# Side-chain replacements in a minibinder against an HPt domain

The target is an HPt domain-containing protein from Oceanospirillaceae, of which this may be a single domain: MSKLHNPSVVDNLKQLIGEEKFSIILSSSRASLEGILSELKTAYTSADHETMRRAAHSIKSSVGNYGADPVSQKAEELEHKYKAQDIANAATEIEELSQLVQALLVELEEYL

The starting design is a 63-residue minibinder: SEKVEKLLKMWNPKQRRVALRLVRIFEKNGNDAESPEFKRAHKRAEKEVGKIAADIILLVLED

Structure prediction before any mutation:
């Protein structure tokens, strides 16, 4: 099964900051990503397309720090759709992105 | 420092510029991450490169 993260990127990060600080950054990442996904969901309910775009962009950038290309590409697709105010399928799309982010976080926890 | 240099090698040009600015402000303020100027700079960095990248810089500096 293909990895969502880039093992070389994550190994280099863990080597740079050590296990304790990697645990701290992973905990911070979970909190940050979950907060951004919540913001995205709230923005959808109020049809706030610019906030939806910014949240998708933030997820793209955040997961990029782990070399998580499959997740960042999905976030980028949604960023472009929400910039164009294409939100017809957003409830499903946001759930799919949330599942990818959670799966990524599970992979990263294996480095703890 | 050696860890800062290693981090910069892993990062793109925008991330490098933000990291170097944070290093300068950290050093200007006595290597104190709790200083008001550094805390404001860290918040600015969060907006520019994202919270995760900004936090990685902080963790490297506090080492």
């Amino acid at each position: 099964m293909s990895k969502l993260h880039n093992p070389s990127v994550v190994d280099n990060l863990k080597q740079l900051i050590g296990e304790e600080k990697f645990s701290i950054i992973l905990s911070s990442s979970r909190a940050s990503l979950e907060g951004i996904l919540s913001e995205l969901k709230t923005a959808y309910t109020s049809a706030d397309h610019e906030t939806m775009r910014r949240a998708a962009h933030s997820i793209k950038s955040s997961v990029g720090n782990y070399g998580a290309d499959p997740v960042s590409q999905k976030a980028e697709e949604l960023e472009h759709k929400y910039k164009a105010q294409d939100i017809a399928n957003a409830a499903t799309e946001i759930e799919e992105l949330s599942q990818l982010v959670q799966a990524l976080l599970v992979e990263l926890e294996e480095y703890l | 420092s050696e860890k800062v240099e290693k981090l910069l090698k892993m990062w793109n040009p925008k991330q490098r510029r933000v990291a170097l600015r944070l290093v300068r402000i950290f050093e200007k303020n006595g290597n104190d991450a709790e200083s008001p100027e550094f805390k404001r700079a860290h918040k600015r960095a969060e907006k520019e490169v994202g919270k995760i990248a900004a936090d990685i810089i902080l963790l490297v500096l506090e080492d």

The site is helical. It comprises the target's hydrophobic V9, L13, L16, I17, I24 and I25, together with N12, K21, S28, S29, S62, N65 and Y66. Every structure and outcome here is computed, with nothing measured in the lab.

At the start, the binder's helix 1 sets K3, K6 and L7 against target L16, and M10 against target N12 and L13. From helix 2, binder Q15 hydrogen-bonds to target N65. Helix 4 supplies I52, D55, I56, L59 and V60, and binder D63 forms a salt bridge with target K21. Each trial makes replacements in the best design so far, called the parent.

## Trial 1: K51Y

With K51Y, in helix 4, the binder is predicted to bind the target far less avidly. The lysine grazes target S28 and S32, while the tyrosine grazes only S32. Farther along, binder L59 loses its backbone hydrogen bond to target K21. A rigid ring at this polar edge may disturb how the helix sits. The starting design remains the parent.

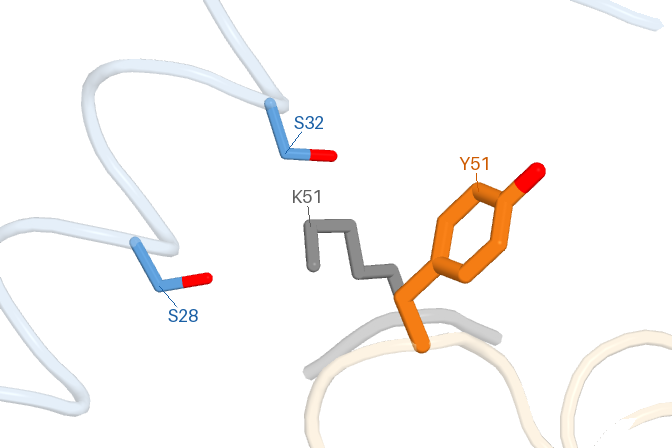
K51Y beside target S28 and S32, with the old side chain gray, the new one orange and the target's residues blue. These views use one predicted model apiece and draw its polar contacts as dashes; the description keeps to bonds found in a majority of the models.

## Trial 2: D55K

D55K, also in helix 4, is predicted to improve binding. The aspartate hydrogen-bonds to target S28, whereas the lysine lies against target I25. Lysine has a long hydrocarbon stem, and covering a hydrophobic residue with it plausibly outweighs the lost bond. Binder Q15 also gives up its hydrogen bond to target N65. D55K is carried forward.

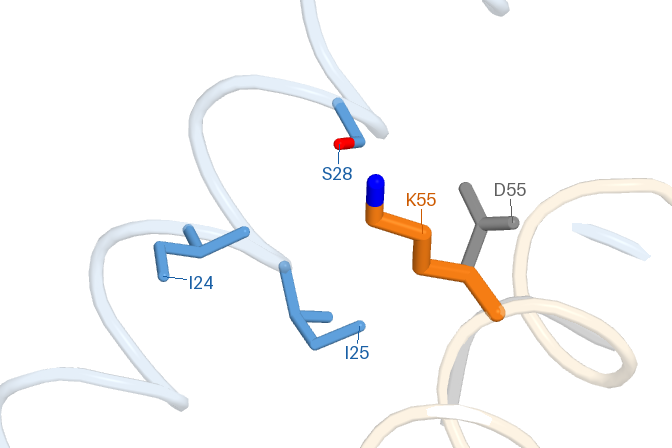
D55K with target I24, I25 and S28.

## Trial 3: Q15F and K55E

Judged against the parent, Q15F and K55E together confer greatly diminished predicted binding. Binder Q15 brushes target N65, but phenylalanine makes no lasting contact. Glutamate at 55 keeps the contact with target I25 and hydrogen-bonds to target S28. Around target L16, binder M10 gains a contact while binder K3 loses a hydrogen bond to the backbone. This trial alone cannot apportion the loss, and both replacements are dropped.

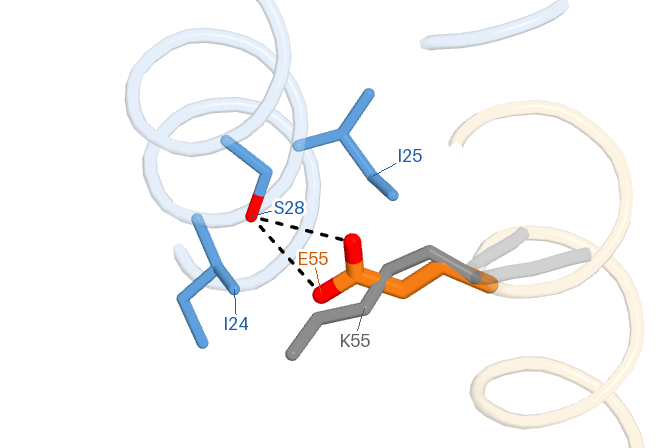
K55E with target I24, I25 and S28.

## Trial 4: R17K

With R17K, in helix 2, the binder is expected to bind much as before. Neither side chain maintains contact with the target, and both are positively charged, so the interface presumably sees little difference. The parent keeps R17.

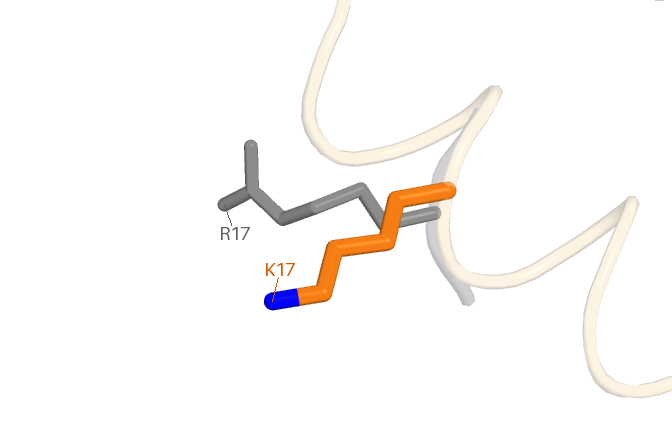
R17K, with no target residue near enough to draw.

## Trial 5: A53L

A53L, in helix 4, is predicted to weaken binding severely. The alanine only skims target N65. With leucine, the model cannot place the binder reliably, so there are no new contacts to interpret and the cause stays uncertain. The parent keeps A53.

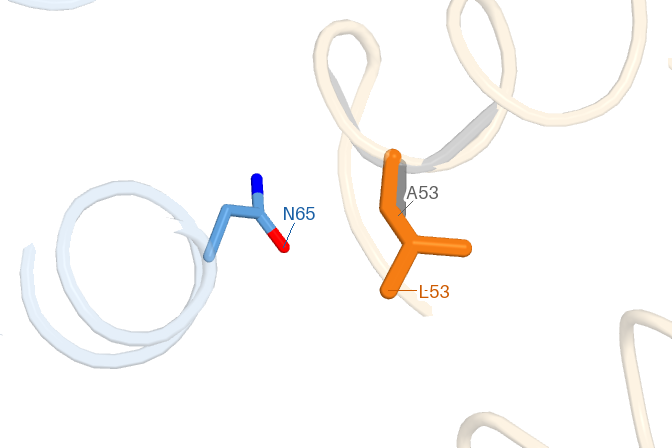
A53L near target N65.

## Trial 6: W11L and N31K

Relative to the parent, the loop replacements W11L and N31K confer improved predicted binding. Neither position holds a contact with the target before or after, although binder Q15 regains its hydrogen bond to target N65. The effect may be indirect, through the shape of the loops or the placement of the helices. Neither replacement can be credited separately, and both are carried forward.

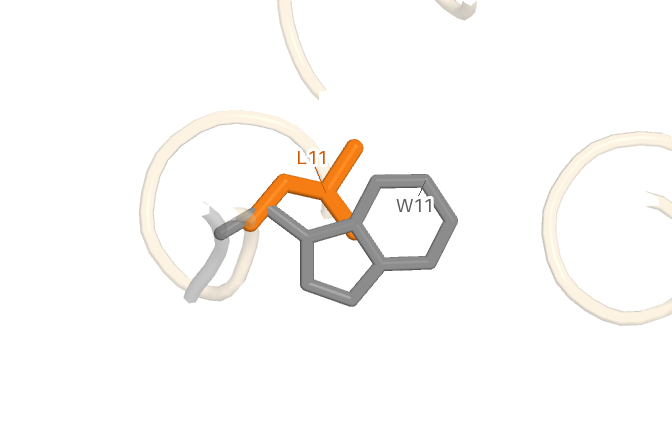
W11L, with no target residue close enough to show.

## Trial 7: A53L

With A53L in this new parent, the binder is predicted to bind about as avidly as before. Leucine, like alanine, only skims target N65. Binder K55 gains a hydrogen bond to target S28, while the bonds from binder Q15 to target N65 and from binder L59 to target K21 disappear. The contrast with trial 5 suggests that the effect depends on the surrounding sequence, or that the earlier prediction was fragile. A53 stays.

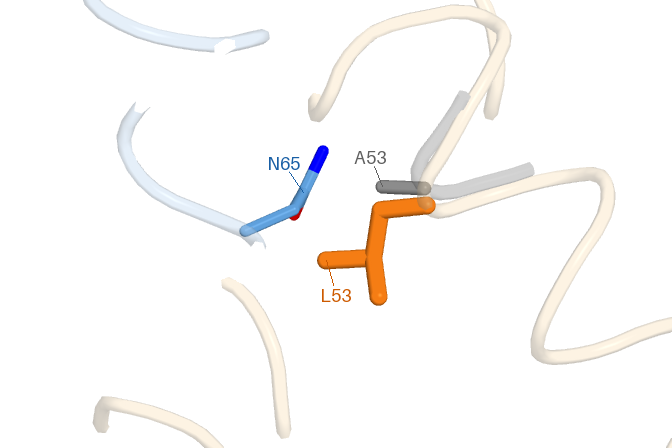
A53L and target N65.

## Trial 8: L59I

L59I, in helix 4, improves predicted binding. Leucine rests on target K21 and I25, with a backbone hydrogen bond to K21. Isoleucine lacks that bond but keeps both packing partners and also reaches target I17. Its branch, closer to the backbone, may suit this hydrophobic patch better. Elsewhere, binder K55 gains a hydrogen bond to target S28, and binder D63 loses its salt bridge to target K21. L59I is carried forward.

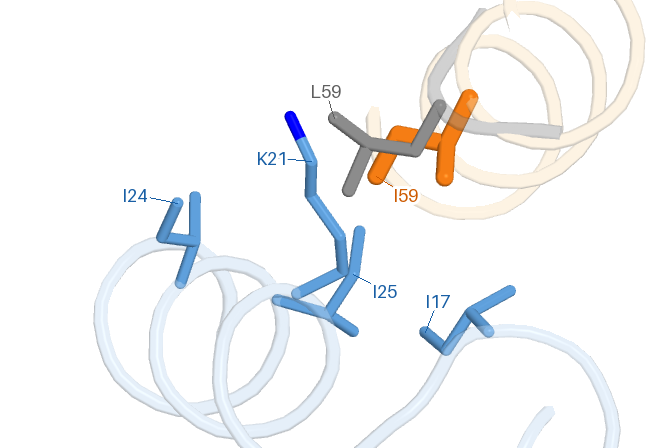
L59I among target I17, K21, I24 and I25.

## Trial 9: L7K and K55L

Judged against the parent, L7K and K55L together are expected to diminish binding greatly. Lysine at 7 still meets target L16, but brings a charge to a hydrophobic contact. Leucine at 55 still covers target I25, but cannot hydrogen-bond to target S28. Binder K3 loses its hold on target L16, while binder M10 gains contact there. Either replacement could be responsible, and neither is kept.

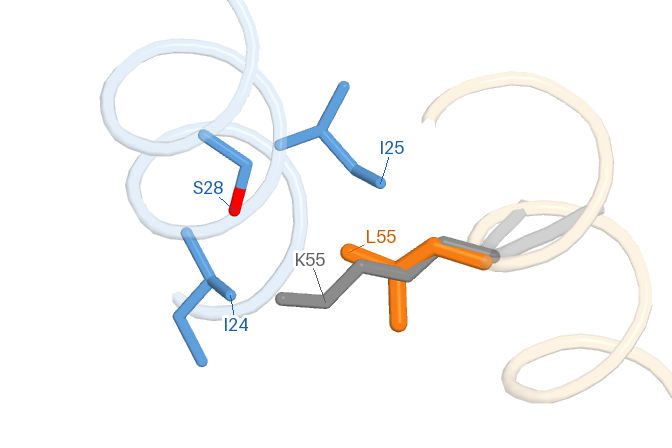
K55L with target I24, I25 and S28.

## Trial 10: K55N

With K55N, the binder is predicted to bind less avidly. Lysine both covers target I25 and hydrogen-bonds to target S28, whereas asparagine makes only glancing contact with I25. Asparagine is about as short as the original aspartate, which suggests that this position needs reach. The parent keeps K55.

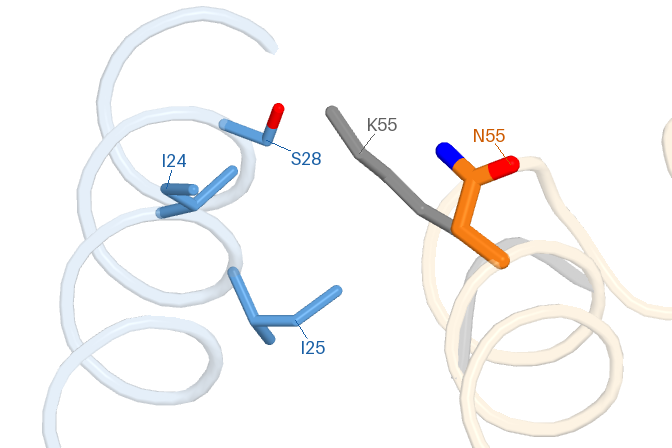
K55N beside target I24, I25 and S28.

## Trial 11: G50N and A53L

G50N and A53L together have essentially no effect on predicted binding. The loop glycine has no regular target partner, but asparagine lies against target S61 and hydrogen-bonds to it and to target N65. Binder V49 adds a backbone hydrogen bond to target S61, and position 53 still just brushes target N65. However, binder K3 and Q15 lose their hydrogen bonds to the target, so gains and losses may cancel. The parent is unchanged.

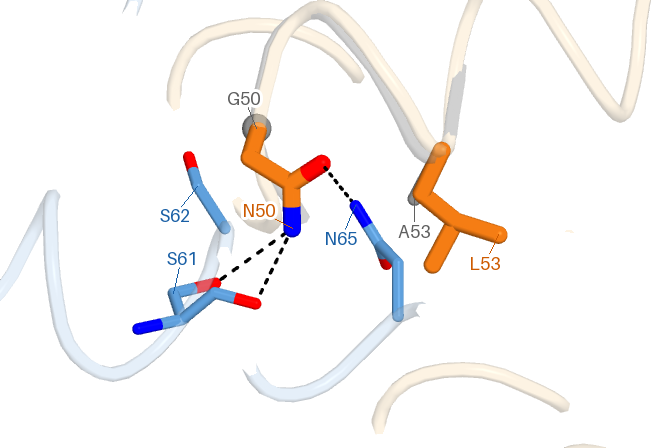
G50N and A53L with target S61, S62 and N65.

## Trial 12: K3V

Compared with the parent, K3V in helix 1 confers diminished predicted binding. Lysine lies along target L16 and hydrogen-bonds to its backbone. Valine keeps the nonpolar contact but has no side-chain donor. The missing bond is a likely cause, and closer contact between binder K6 and target L16 does not compensate. K3 stays.

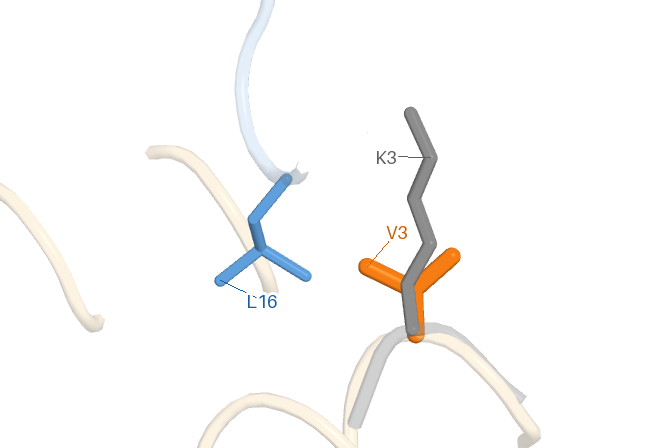
K3V next to target L16.

## Trial 13: K55E

With K55E alone, the binder is expected to bind much as before. Like lysine, glutamate covers target I25 and hydrogen-bonds to target S28. Since the charge is reversed at no evident cost, length and a polar tip seem to matter more here. The result also casts suspicion on Q15F in trial 3, although that parent was different. K55 is retained.

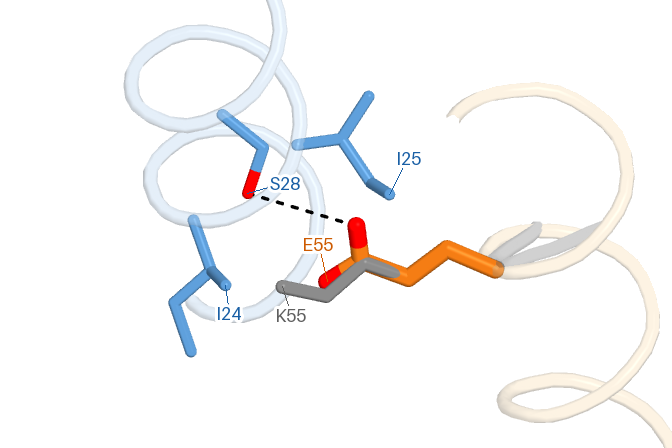
K55E alongside target I24, I25 and S28.

## Trial 14: I56T

I56T, in helix 4, is predicted to weaken binding sharply. Isoleucine nestles against target L13 and I25, and threonine hardly reaches either. The smaller, more polar side chain probably leaves a gap in the hydrophobic center of the interface and puts a hydroxyl among nonpolar neighbors. The parent keeps I56.

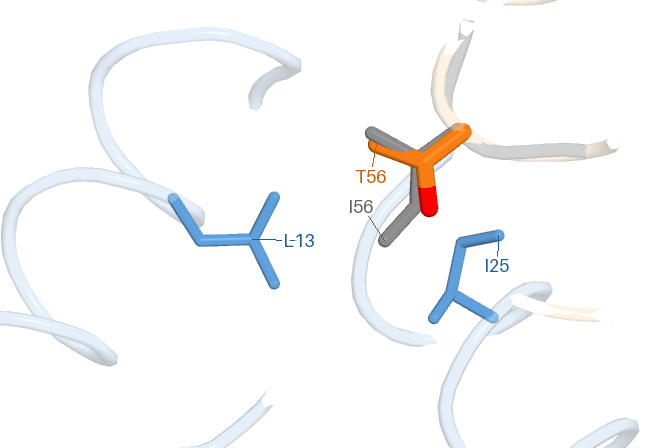
I56T with target L13 and I25.

## Trial 15: I52M

Judged against the parent, I52M in helix 4 confers greatly diminished predicted binding. In this parent, isoleucine sits against target S28 and S29, and methionine does the same, so the contacts do not explain the loss. One possibility is that a compact, branched side chain fits against these small serines better than a long, flexible one. I52 stays.

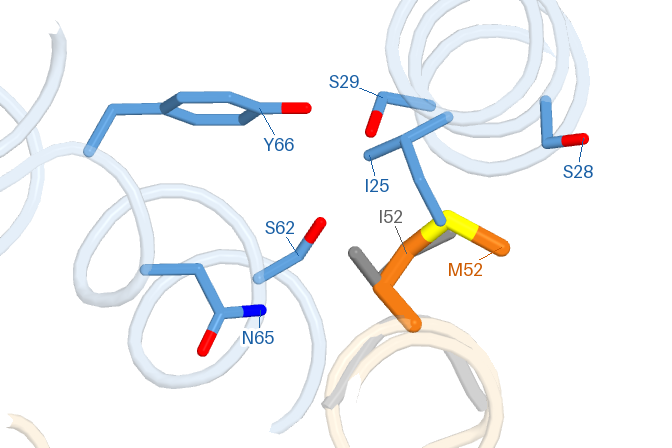
I52M amid target I25, S28, S29, S62, N65 and Y66.

## Trial 16: I59M

With I59M, the binder is predicted to bind about as avidly as the parent. Methionine keeps contact with target K21 and I25 but trades target I17 for I24, and binder D63 recovers its salt bridge to target K21. Both isoleucine and methionine reach a hydrophobic neighbor that leucine misses, so extra coverage may matter more than branching itself. I59 is retained.

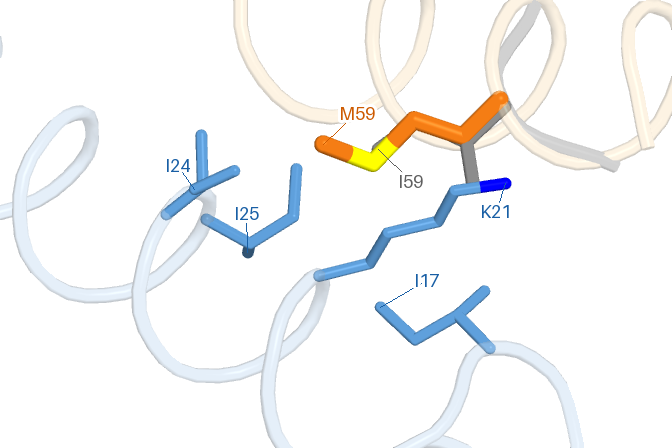
I59M among target I17, K21, I24 and I25.

## Trial 17: K6V

K6V, in helix 1, has no appreciable effect on predicted binding. The lysine only grazes target L16, while valine settles against it. Binder K3, L7 and V60 already surround that leucine, so further cover may add little. The parent keeps K6.

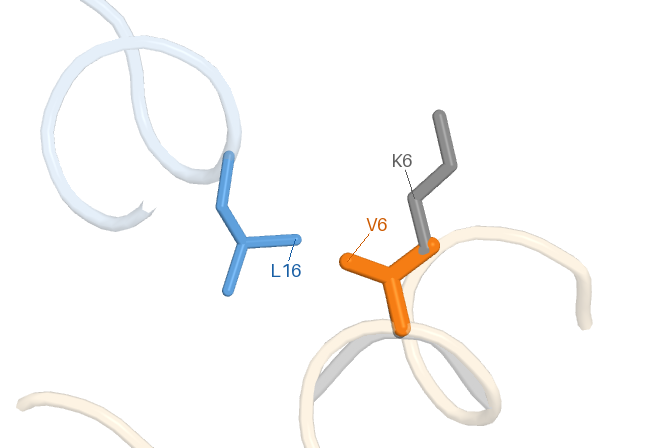
K6V next to target L16.

## Trial 18: L11F

Relative to the parent, L11F confers no real change in predicted binding. Neither side chain at this loop position stays in touch with the target. An aromatic ring is evidently tolerated, so the gain in trial 6 is hard to ascribe simply to the removal of one. L11 stays.

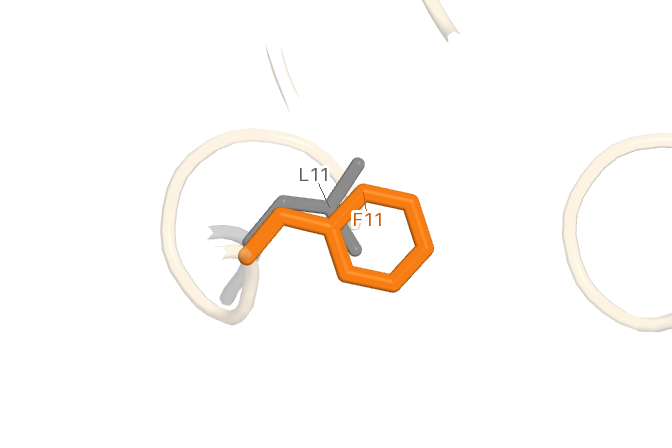
L11F, with no target residue within drawing range.

## Trial 19: A53N

With A53N, the binder is expected to bind less avidly. Alanine skims target N65, and asparagine hydrogen-bonds to it. Binder Q15 loses its own bond to that residue, while binder I52 gains contact with target S32. The same Q15 bond is lost without penalty in trials 7 and 11, so that exchange alone does not explain the result. Moving a polar amide into the interface may cost more than its bond repays. A53 is retained.

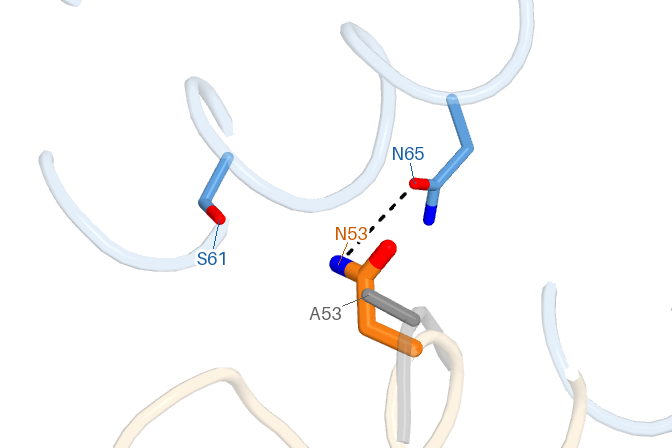
A53N with target S61 and N65.

## The final design

The best design is the one made in trial 8: SEKVEKLLKMLNPKQRRVALRLVRIFEKNGKDAESPEFKRAHKRAEKEVGKIAAKIILIVLED

It differs from the start by W11L, N31K, D55K and L59I. It is predicted to bind far better than the starting design, and its interface is modelled with confidence.

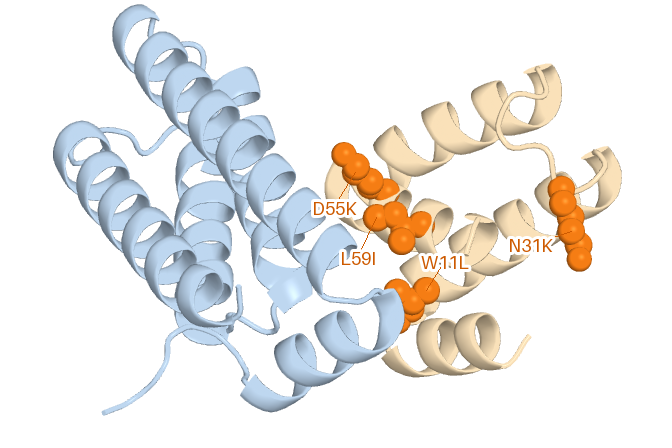
The whole final complex, with the target pale blue, the binder pale orange and the side chains that differ from the start as orange spheres.

## What this target wants from a binder

The predictions favor a helix that covers the target's hydrophobic patch at L13, I17 and I25. In the binder's helix 4, they favor isoleucine at 56 and 52, and isoleucine or methionine at 59. Position 55 does best with a long side chain with a polar tip, lysine or glutamate, that can span target I25 and S28.

Around target L16, the predictions favor lysine at binder position 3, which can hydrogen-bond to the backbone. Binder L7 and V60 complete the cover, and binder M10 meets target N12 and L13, though none of these is tested alone. Binder Q15 bonds to target N65, but that bond comes and goes without tracking the outcome. The loop pair L11 and K31 is favored despite having no lasting target contact.

The predictions argue against threonine at 56, methionine at 52, tyrosine at 51, valine at 3, asparagine at 53 and short polar residues at 55. Leucine at 53 is neutral at best, and the pairs Q15F with K55E and L7K with K55L are strongly disfavored. Overall, they favor close, well-shaped hydrophobic cover, while added hydrogen bonds near target S61 and N65 bring no predicted gain.